The starting design is an 89-residue helical minibinder, modelled against a C-type lectin domain-containing protein from the oyster Crassostrea gigas.

Target: MKKHFYLFIYLVFGTSGISTDCPDNWIRFADSCYLFMTRYPMQWIEAMTFCKTFDAKLAEVETHPEDTFIRHEARVYGAYKESFWIGGNDLISEGKWMWMTSHTPLHYTNWAHGEPSNEFGGEHCMSLLFYTDYHWNDERCKTVLPFICEKETSSPALGMLVG

Starting design: EEEEEEELKEFLQEAFEEFMEEAEKLMDFVAENGGGSVDEDTASMAALLARAYSQASDELFEEYVDSNGLDIDDEDVQKLAIVVFVEIM

Modelled complex:
Amino acid sequence: MKKHFYLFIYLVFGTSGISTDCPDNWIRFADSCYLFMTRYPMQWIEAMTFCKTFDAKLAEVETHPEDTFIRHEARVYGAYKESFWIGGNDLISEGKWMWMTSHTPLHYTNWAHGEPSNEFGGEHCMSLLFYTDYHWNDERCKTVLPFICEKETSSPALGMLVG
Amino acid sequence: EEEEEEELKEFLQEAFEEFMEEAEKLMDFVAENGGGSVDEDTASMAALLARAYSQASDELFEEYVDSNGLDIDDEDVQKLAIVVFVEIM
């Protein structure tokens, strides 16, 4: 009987934290929560600031599974008509693309064919381009686009221990 | 030159001090009341903050550019503004 009571407490409270890892309007994938913001399109720097208000970053696409997830959701939210800002840039050193928040170089890449081109100069920010099925593109940072924020989920194990 | 980036960064940080305090209060409000959730009111406030911060930065940067005889339309000048803005955040 005492073991059933502890098991009941564990099942009721221990698993509740897992179901609330991402806030409302954020979509979970693996250890991250993603916000596809189409209502307030803005310039790359503004989008980064928006994400930071929610303790988040512009999305950093580091693996093929993450890219597959992000592109799947981008097709839904962008409806094949809207591109999205993500956190890639070569602002510090032209031609050397990196993720802004982690300060890491790109290891996984999924550039659209012929990109990054920097054909006209001044294209230092990375977007998911709707007409390339959301492959990556270099774009002028002042372009107004929808964007994707990413932040870490709460740890289910940490939530059980703290909570 | 390298010192131009540091001078611009210090200029922007001093000029934005009051705005940065208000932005921090808004960020704290969002963190305390939303748990990272984005409802319509919170998203609207965050969007206004992001646009206001960028606009204020652009206006101050234009003032700096004019005062120093730089060309606002020069790609290198525009890139400097973005790099410094990103670094002070």

The binder's second helix lies along the target helix running from Trp44 to Phe54. Its first helix meets the end of that target helix, while its third reaches the target's Ile45, Met48 and Leu91. Every structure and binding outcome here comes from computation, not experiment. Each variant mutates the binder and is compared with the best design so far.

Q: The binder's Arg51 hydrogen-bonds to the backbone of target Pro41. What does R51Y do?

A: Predicted affinity falls sharply, and the model cannot place the binder reliably. A rigid ring probably cannot reproduce arginine's flexible, charged reach.

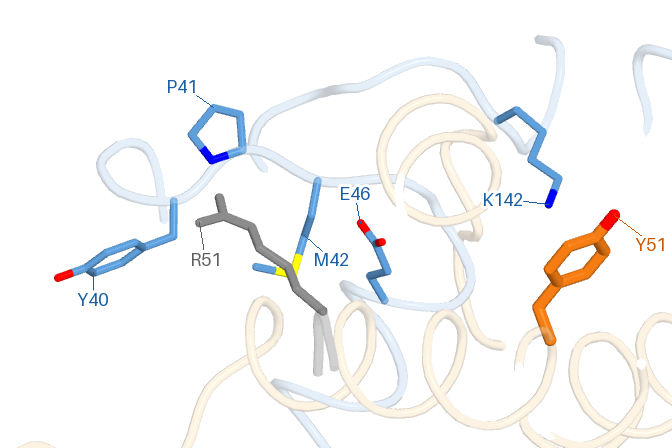
R51Y overlaid on the earlier pose near target Pro41 and Glu46, with the old side chain gray, the new one orange and target residues blue. Only one of the repeated predictions is pictured each time, with dashes for its possible hydrogen bonds; the discussion ignores those that don't recur across predictions.

Q: Binder Lys79 and Ile82 touch target Leu91, and Val86 touches target Ile45, Met48 and Met100. What about K79R, I82M and V86I together?

A: They are predicted to strengthen binding, and all are kept. Arg79 hydrogen-bonds to the target backbone at Leu91 and Ile92, Met82 additionally reaches Ile45 and Cys141, and Ile86 adds Trp44. Larger side chains may fill this patch better, though none can be credited alone.

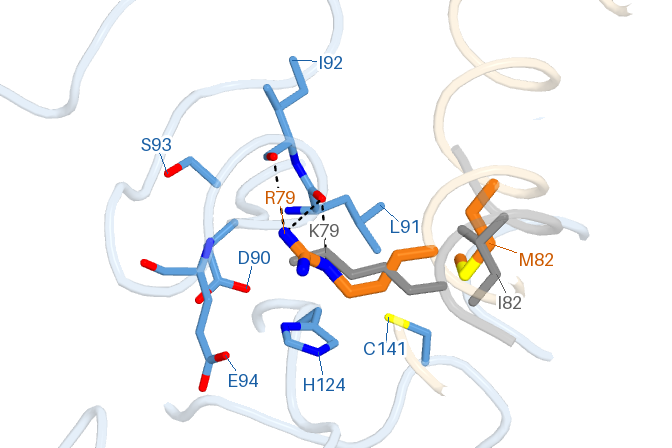
K79R and I82M near target Leu91, Ile92, His124 and Cys141.

Q: Can R51F stand in for the arginine that bonds to target Pro41?

A: It is expected to hurt badly, leaving no dependable pose. Phenylalanine has no side-chain hydrogen-bond donor, and tyrosine's failure suggests that rings suit this site poorly.

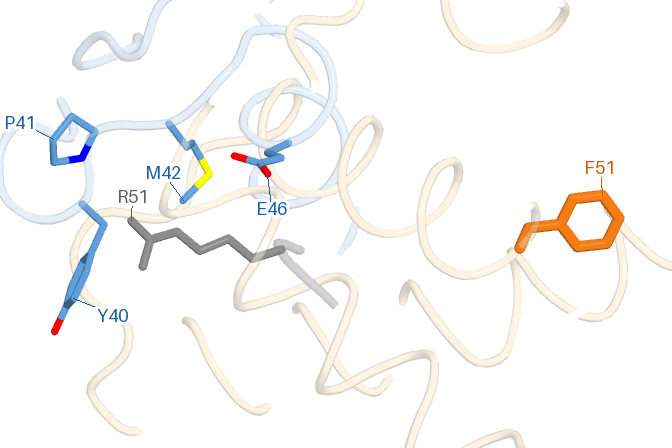
R51F overlaid on the earlier pose near target Pro41 and Glu46.

Q: Binder Glu40 forms a salt bridge with target Arg39, Ala47 touches target Tyr40 and Phe50, and Arg51 bonds to Pro41. How do E40Y, A47G and R51N fare?

A: Predicted affinity falls steeply, and the pose becomes uncertain. Losing the charge pair, loosening the helix with glycine and shortening residue 51 could each contribute.

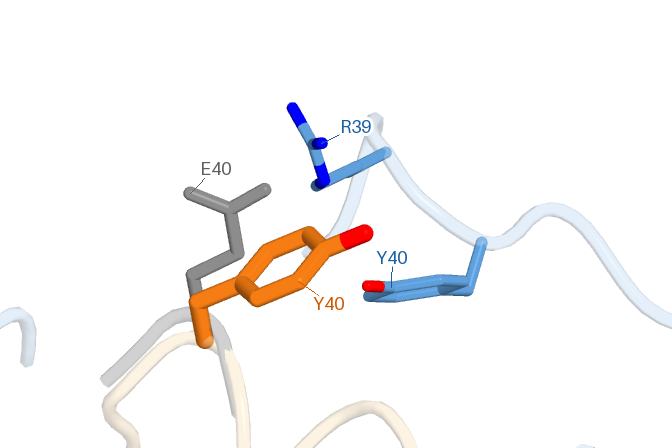
E40Y beside target Arg39 and Tyr40.

Q: Binder Ala46 faces target Phe50 and Phe54, Ile86 sits among target Trp44, Ile45, Met48 and Met100, and Met89 meets target Met48, Thr49 and Lys52. What follows from A46L, I86W and M89T?

A: The set is predicted to weaken binding greatly, with no trustworthy placement. Leucine and tryptophan may overcrowd snug sites, while threonine lacks methionine's reach.

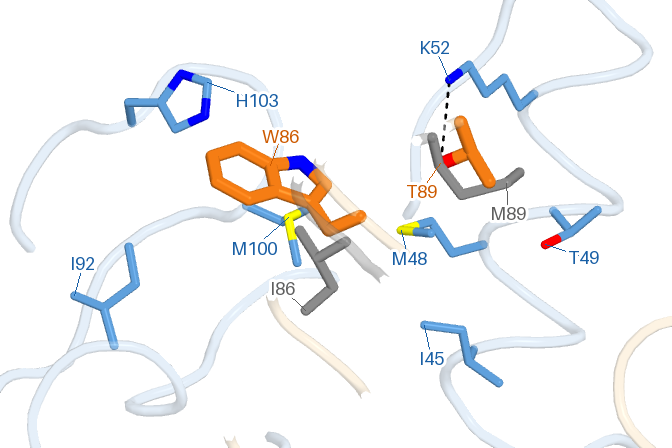
I86W and M89T near target Ile45, Met48, Lys52 and Met100.

Q: The binder's loop residue Ser37 only grazes target Asp24. Does S37V matter?

A: Predicted affinity holds about steady, and serine stays. Valine touches target Pro23, but a contact at the rim probably buries little surface.

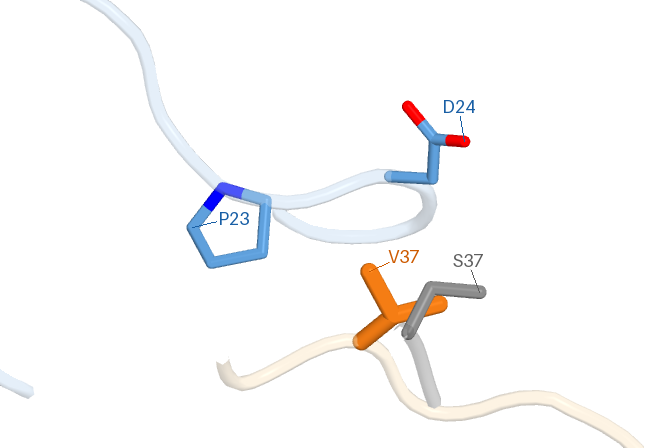
S37V beside target Pro23 and Asp24.

Q: Binder Arg51 bonds to target Pro41, and Asp58 pairs with target Lys142. What happens with R51M and D58K?

A: They are expected to hurt, and are dropped. Met51 rests against target Met42, but Lys58 finds no steady partner. Both polar links disappear, and the new lysine may repel Lys142.

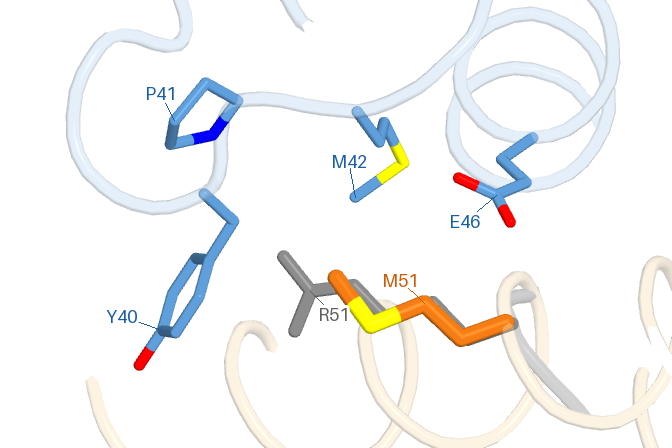
R51M near target Pro41, Met42 and Glu46.

Q: Binder Ser44 just brushes target Tyr40. What does S44M bring?

A: There is no clear change in predicted affinity, so it is not kept. Methionine lies against the Tyr40 ring, perhaps too exposed to add much.

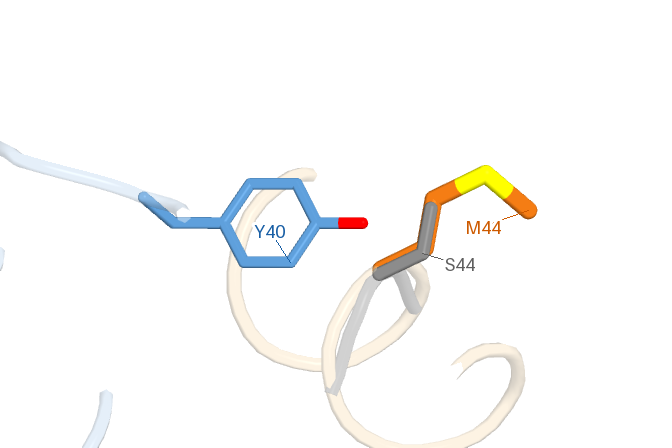
S44M beside target Tyr40.

Q: Binder Ala46 contacts target Phe50 and Phe54, while Ala50 contacts target Glu46, Thr49 and Phe50. How do A46G and A50I work together?

A: Predicted affinity falls. Gly46 scarcely reaches Phe50, Ile50 loses Glu46, and the binder's Asp58 parts from target Lys142. Removing alanine's methyl group and adding bulk a turn away may shift the helix.

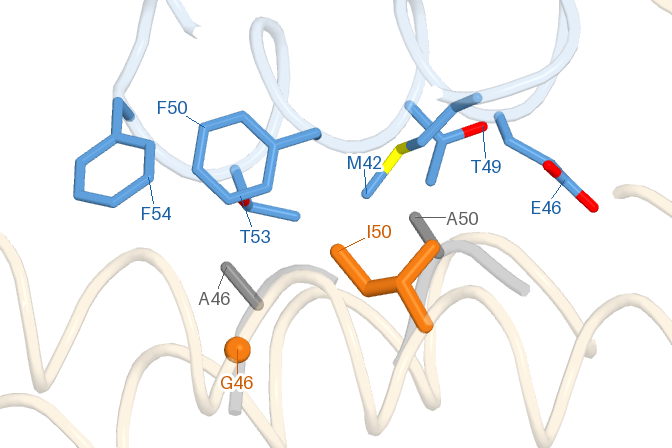
A46G and A50I facing target Glu46, Thr49, Phe50 and Phe54.

Q: Binder Ser44 skims target Tyr40, Ala50 meets target Glu46, Thr49 and Phe50, and Phe85 covers target Ile45 and Met48. What of S44L, A50I and F85D?

A: Binding is predicted to stay much the same, and none is kept. Leu44 contacts Tyr40, Ile50 retains alanine's partners, and Asp85 keeps only Ile45. Isoleucine seems tolerable here, casting suspicion on the previous variant's glycine, though gains and losses could be cancelling.

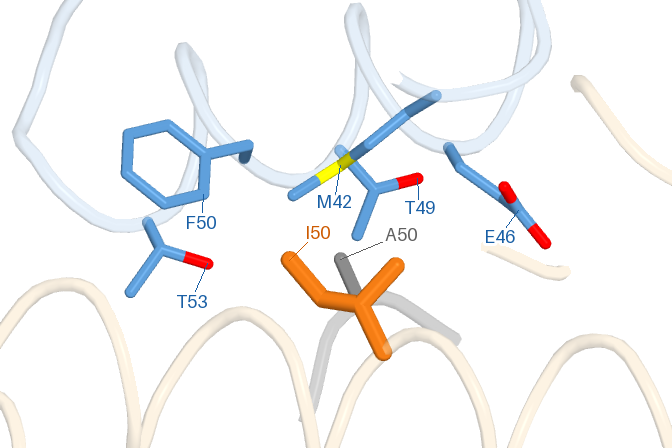
A50I facing target Glu46, Thr49 and Phe50.

Q: Binder Met27 now has no steady target contact, and Phe85 still covers target Ile45 and Met48. What do M27K and F85Q do?

A: Predicted affinity rises, and both carry forward. Lys27 touches target Thr53, and Gln85 retains Ile45. Long polar side chains may suit these interface edges, although their contributions cannot be separated.

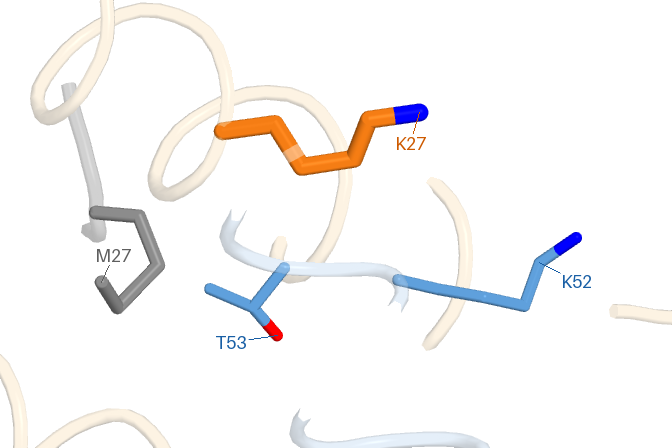
M27K near target Lys52 and Thr53, with the old binder overlaid on the new pose.

Q: Binder Ala50 sits against target Glu46, Thr49 and Phe50, beside Arg51 and its bond to target Pro41. How does A50V with R51F turn out?

A: The pair is predicted to weaken binding severely, and no reliable pose emerges. R51F did the same alone, so this says little about valine.

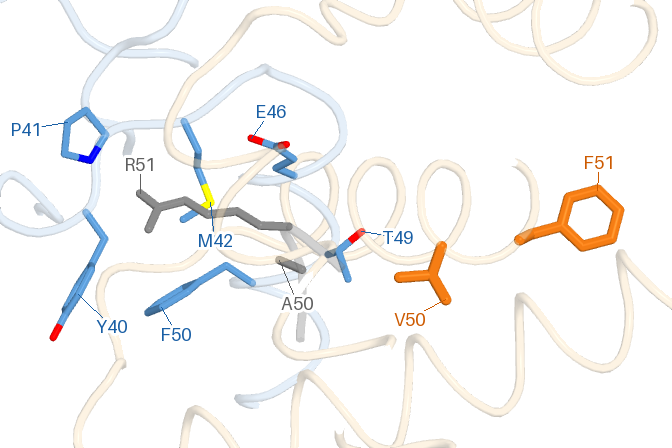
A50V and R51F overlaid on the earlier pose near target Pro41, Glu46 and Phe50.

Q: Binder Leu26 touches target Thr53, Arg51 bonds to target Pro41, and Met89 meets target Met48, Thr49 and Lys52. What about L26V, R51F and M89L?

A: Predicted affinity falls a long way, with the binder's position unresolved. R51F again could account for this, masking the other mutations.

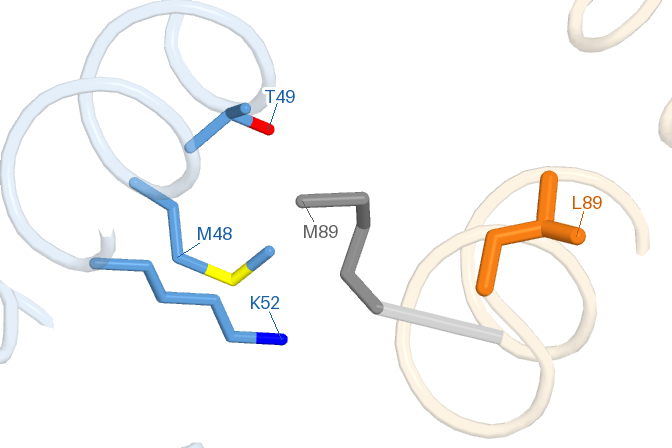
M89L near target Met48, Thr49 and Lys52.

Q: Binder Phe19 makes no lasting contact with the target. What does adding a hydroxyl through F19Y do?

A: It is expected to help, and is adopted. Tyr19 rests against target Thr49 and hydrogen-bonds to its backbone and to Thr53. With only this mutation made, the hydroxyl is the likely cause, anchoring a previously loose ring.

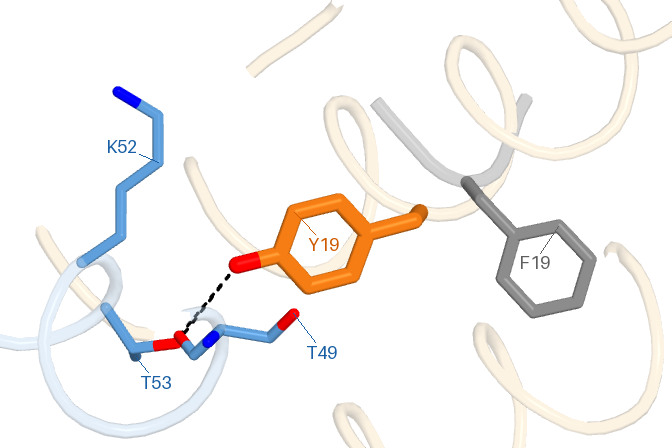
F19Y near target Thr49, Lys52 and Thr53.

Q: Binder Lys27 touches target Thr53 and now forms a salt bridge with target Asp55. What is the effect of K27L?

A: Predicted affinity falls sharply. Leucine still touches Thr53 but cannot form the salt bridge, and the binder's Tyr19 loses its hold on Thr49 and Thr53. A polar residue at 27 may help seat the whole first helix.

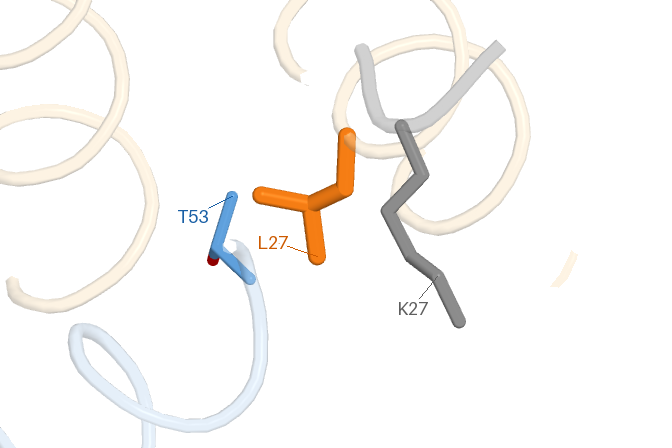
K27L beside target Thr53, with the old binder overlaid on the new pose.

Q: Binder Leu26 and Lys27 touch target Thr53, Lys27 pairs with target Asp55, and Met89 meets target Met48, Thr49 and Lys52. What comes of L26V, K27L and M89L?

A: They are expected to hurt considerably. Val26 has no steady contact, Leu27 keeps only Thr53, and Leu89 preserves most of methionine's contacts. The binder's Tyr19 detaches again, so K27L is probably enough to explain the loss.

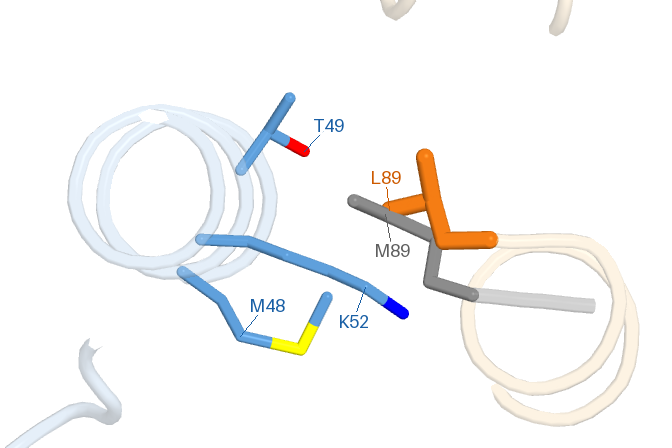
M89L beside target Met48, Thr49 and Lys52.

Q: Binder Lys27 engages target Thr53 and Asp55, while Ala50 touches target Met42, Glu46, Thr49 and Phe50. How do K27Q and A50V fare?

A: Together they are predicted to strengthen binding, and both are kept. Gln27 trades the salt bridge for hydrogen bonds to the target backbone at Lys52 and Thr53, plausibly capping that helix's end. Val50 meets the same partners as alanine and may fill the space better. Either could supply the gain, which comes even as binder Arg51 loses its bond to target Pro41.

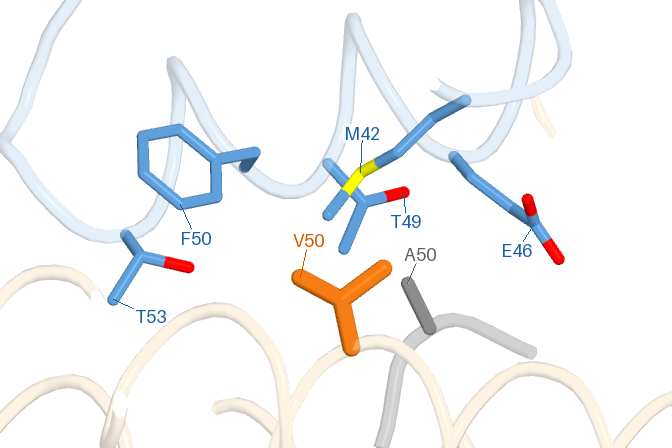
A50V facing target Met42, Glu46, Thr49 and Phe50.

Q: Binder Leu26 now only brushes target Thr53, and Gln27 bonds to the target backbone at Lys52 and Thr53. What do L26V and Q27L do?

A: They are predicted to weaken binding greatly. Val26 has no stable partner, Leu27 hardly reaches Thr53, and the binder's Tyr19 loses contacts once more. Arg51 regains its bond to target Pro41, which apparently cannot make up for the lost polar anchors.

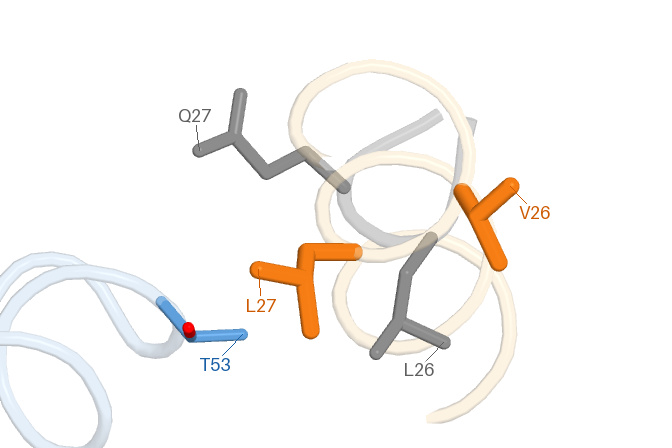
L26V and Q27L near target Thr53, with the old binder overlaid on the new pose.

The best design overall carries F19Y, M27Q, A50V, K79R, I82M, F85Q and V86I. Its modelled interface is confident, and its predicted affinity is far above that of the starting design.

Final design: EEEEEEELKEFLQEAFEEYMEEAEKLQDFVAENGGGSVDEDTASMAALLVRAYSQASDELFEEYVDSNGLDIDDEDVQRLAMVVQIEIM

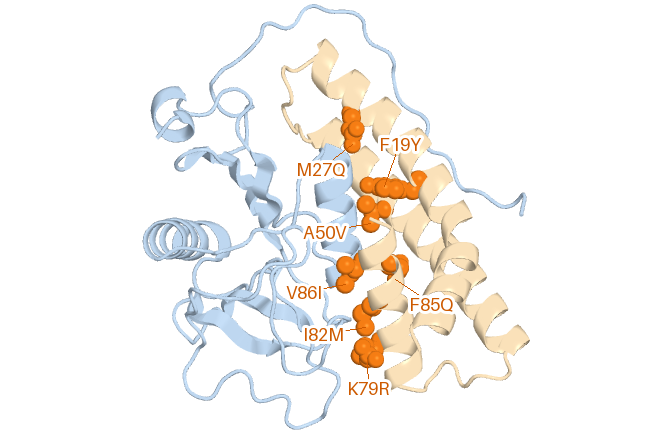
The final complex, with the target pale blue, the binder pale orange and side chains that differ from the start as orange spheres.

What the predictions favor against this target is close nonpolar contact bordered by hydrogen bonds. In the center, binder Ala46, Ala47 and Val50 lie over the target's Tyr40, Met42, Phe50 and Phe54, and compact side chains appear to suit them. Binder Met82, Ile86 and Met89 cover the target's Trp44, Ile45, Met48 and Leu91, with Arg79 bonding to the neighboring backbone. Variants with glycine in the central helix, or with Leu46 and Trp86 together, fare poorly, though none isolates those mutations.

Around target Thr49, Lys52 and Thr53, the predictions favor hydrogen-bond donors: tyrosine at binder position 19 and glutamine or lysine at 27, where leucine should be avoided. They also favor keeping the binder's Arg51, which ends up paired with target Glu46. Every variant replacing it loses predicted affinity, and an aromatic ring there is enough to undo the pose. Extra hydrophobic contact at the binder's rim positions 37 and 44 is expected to add little.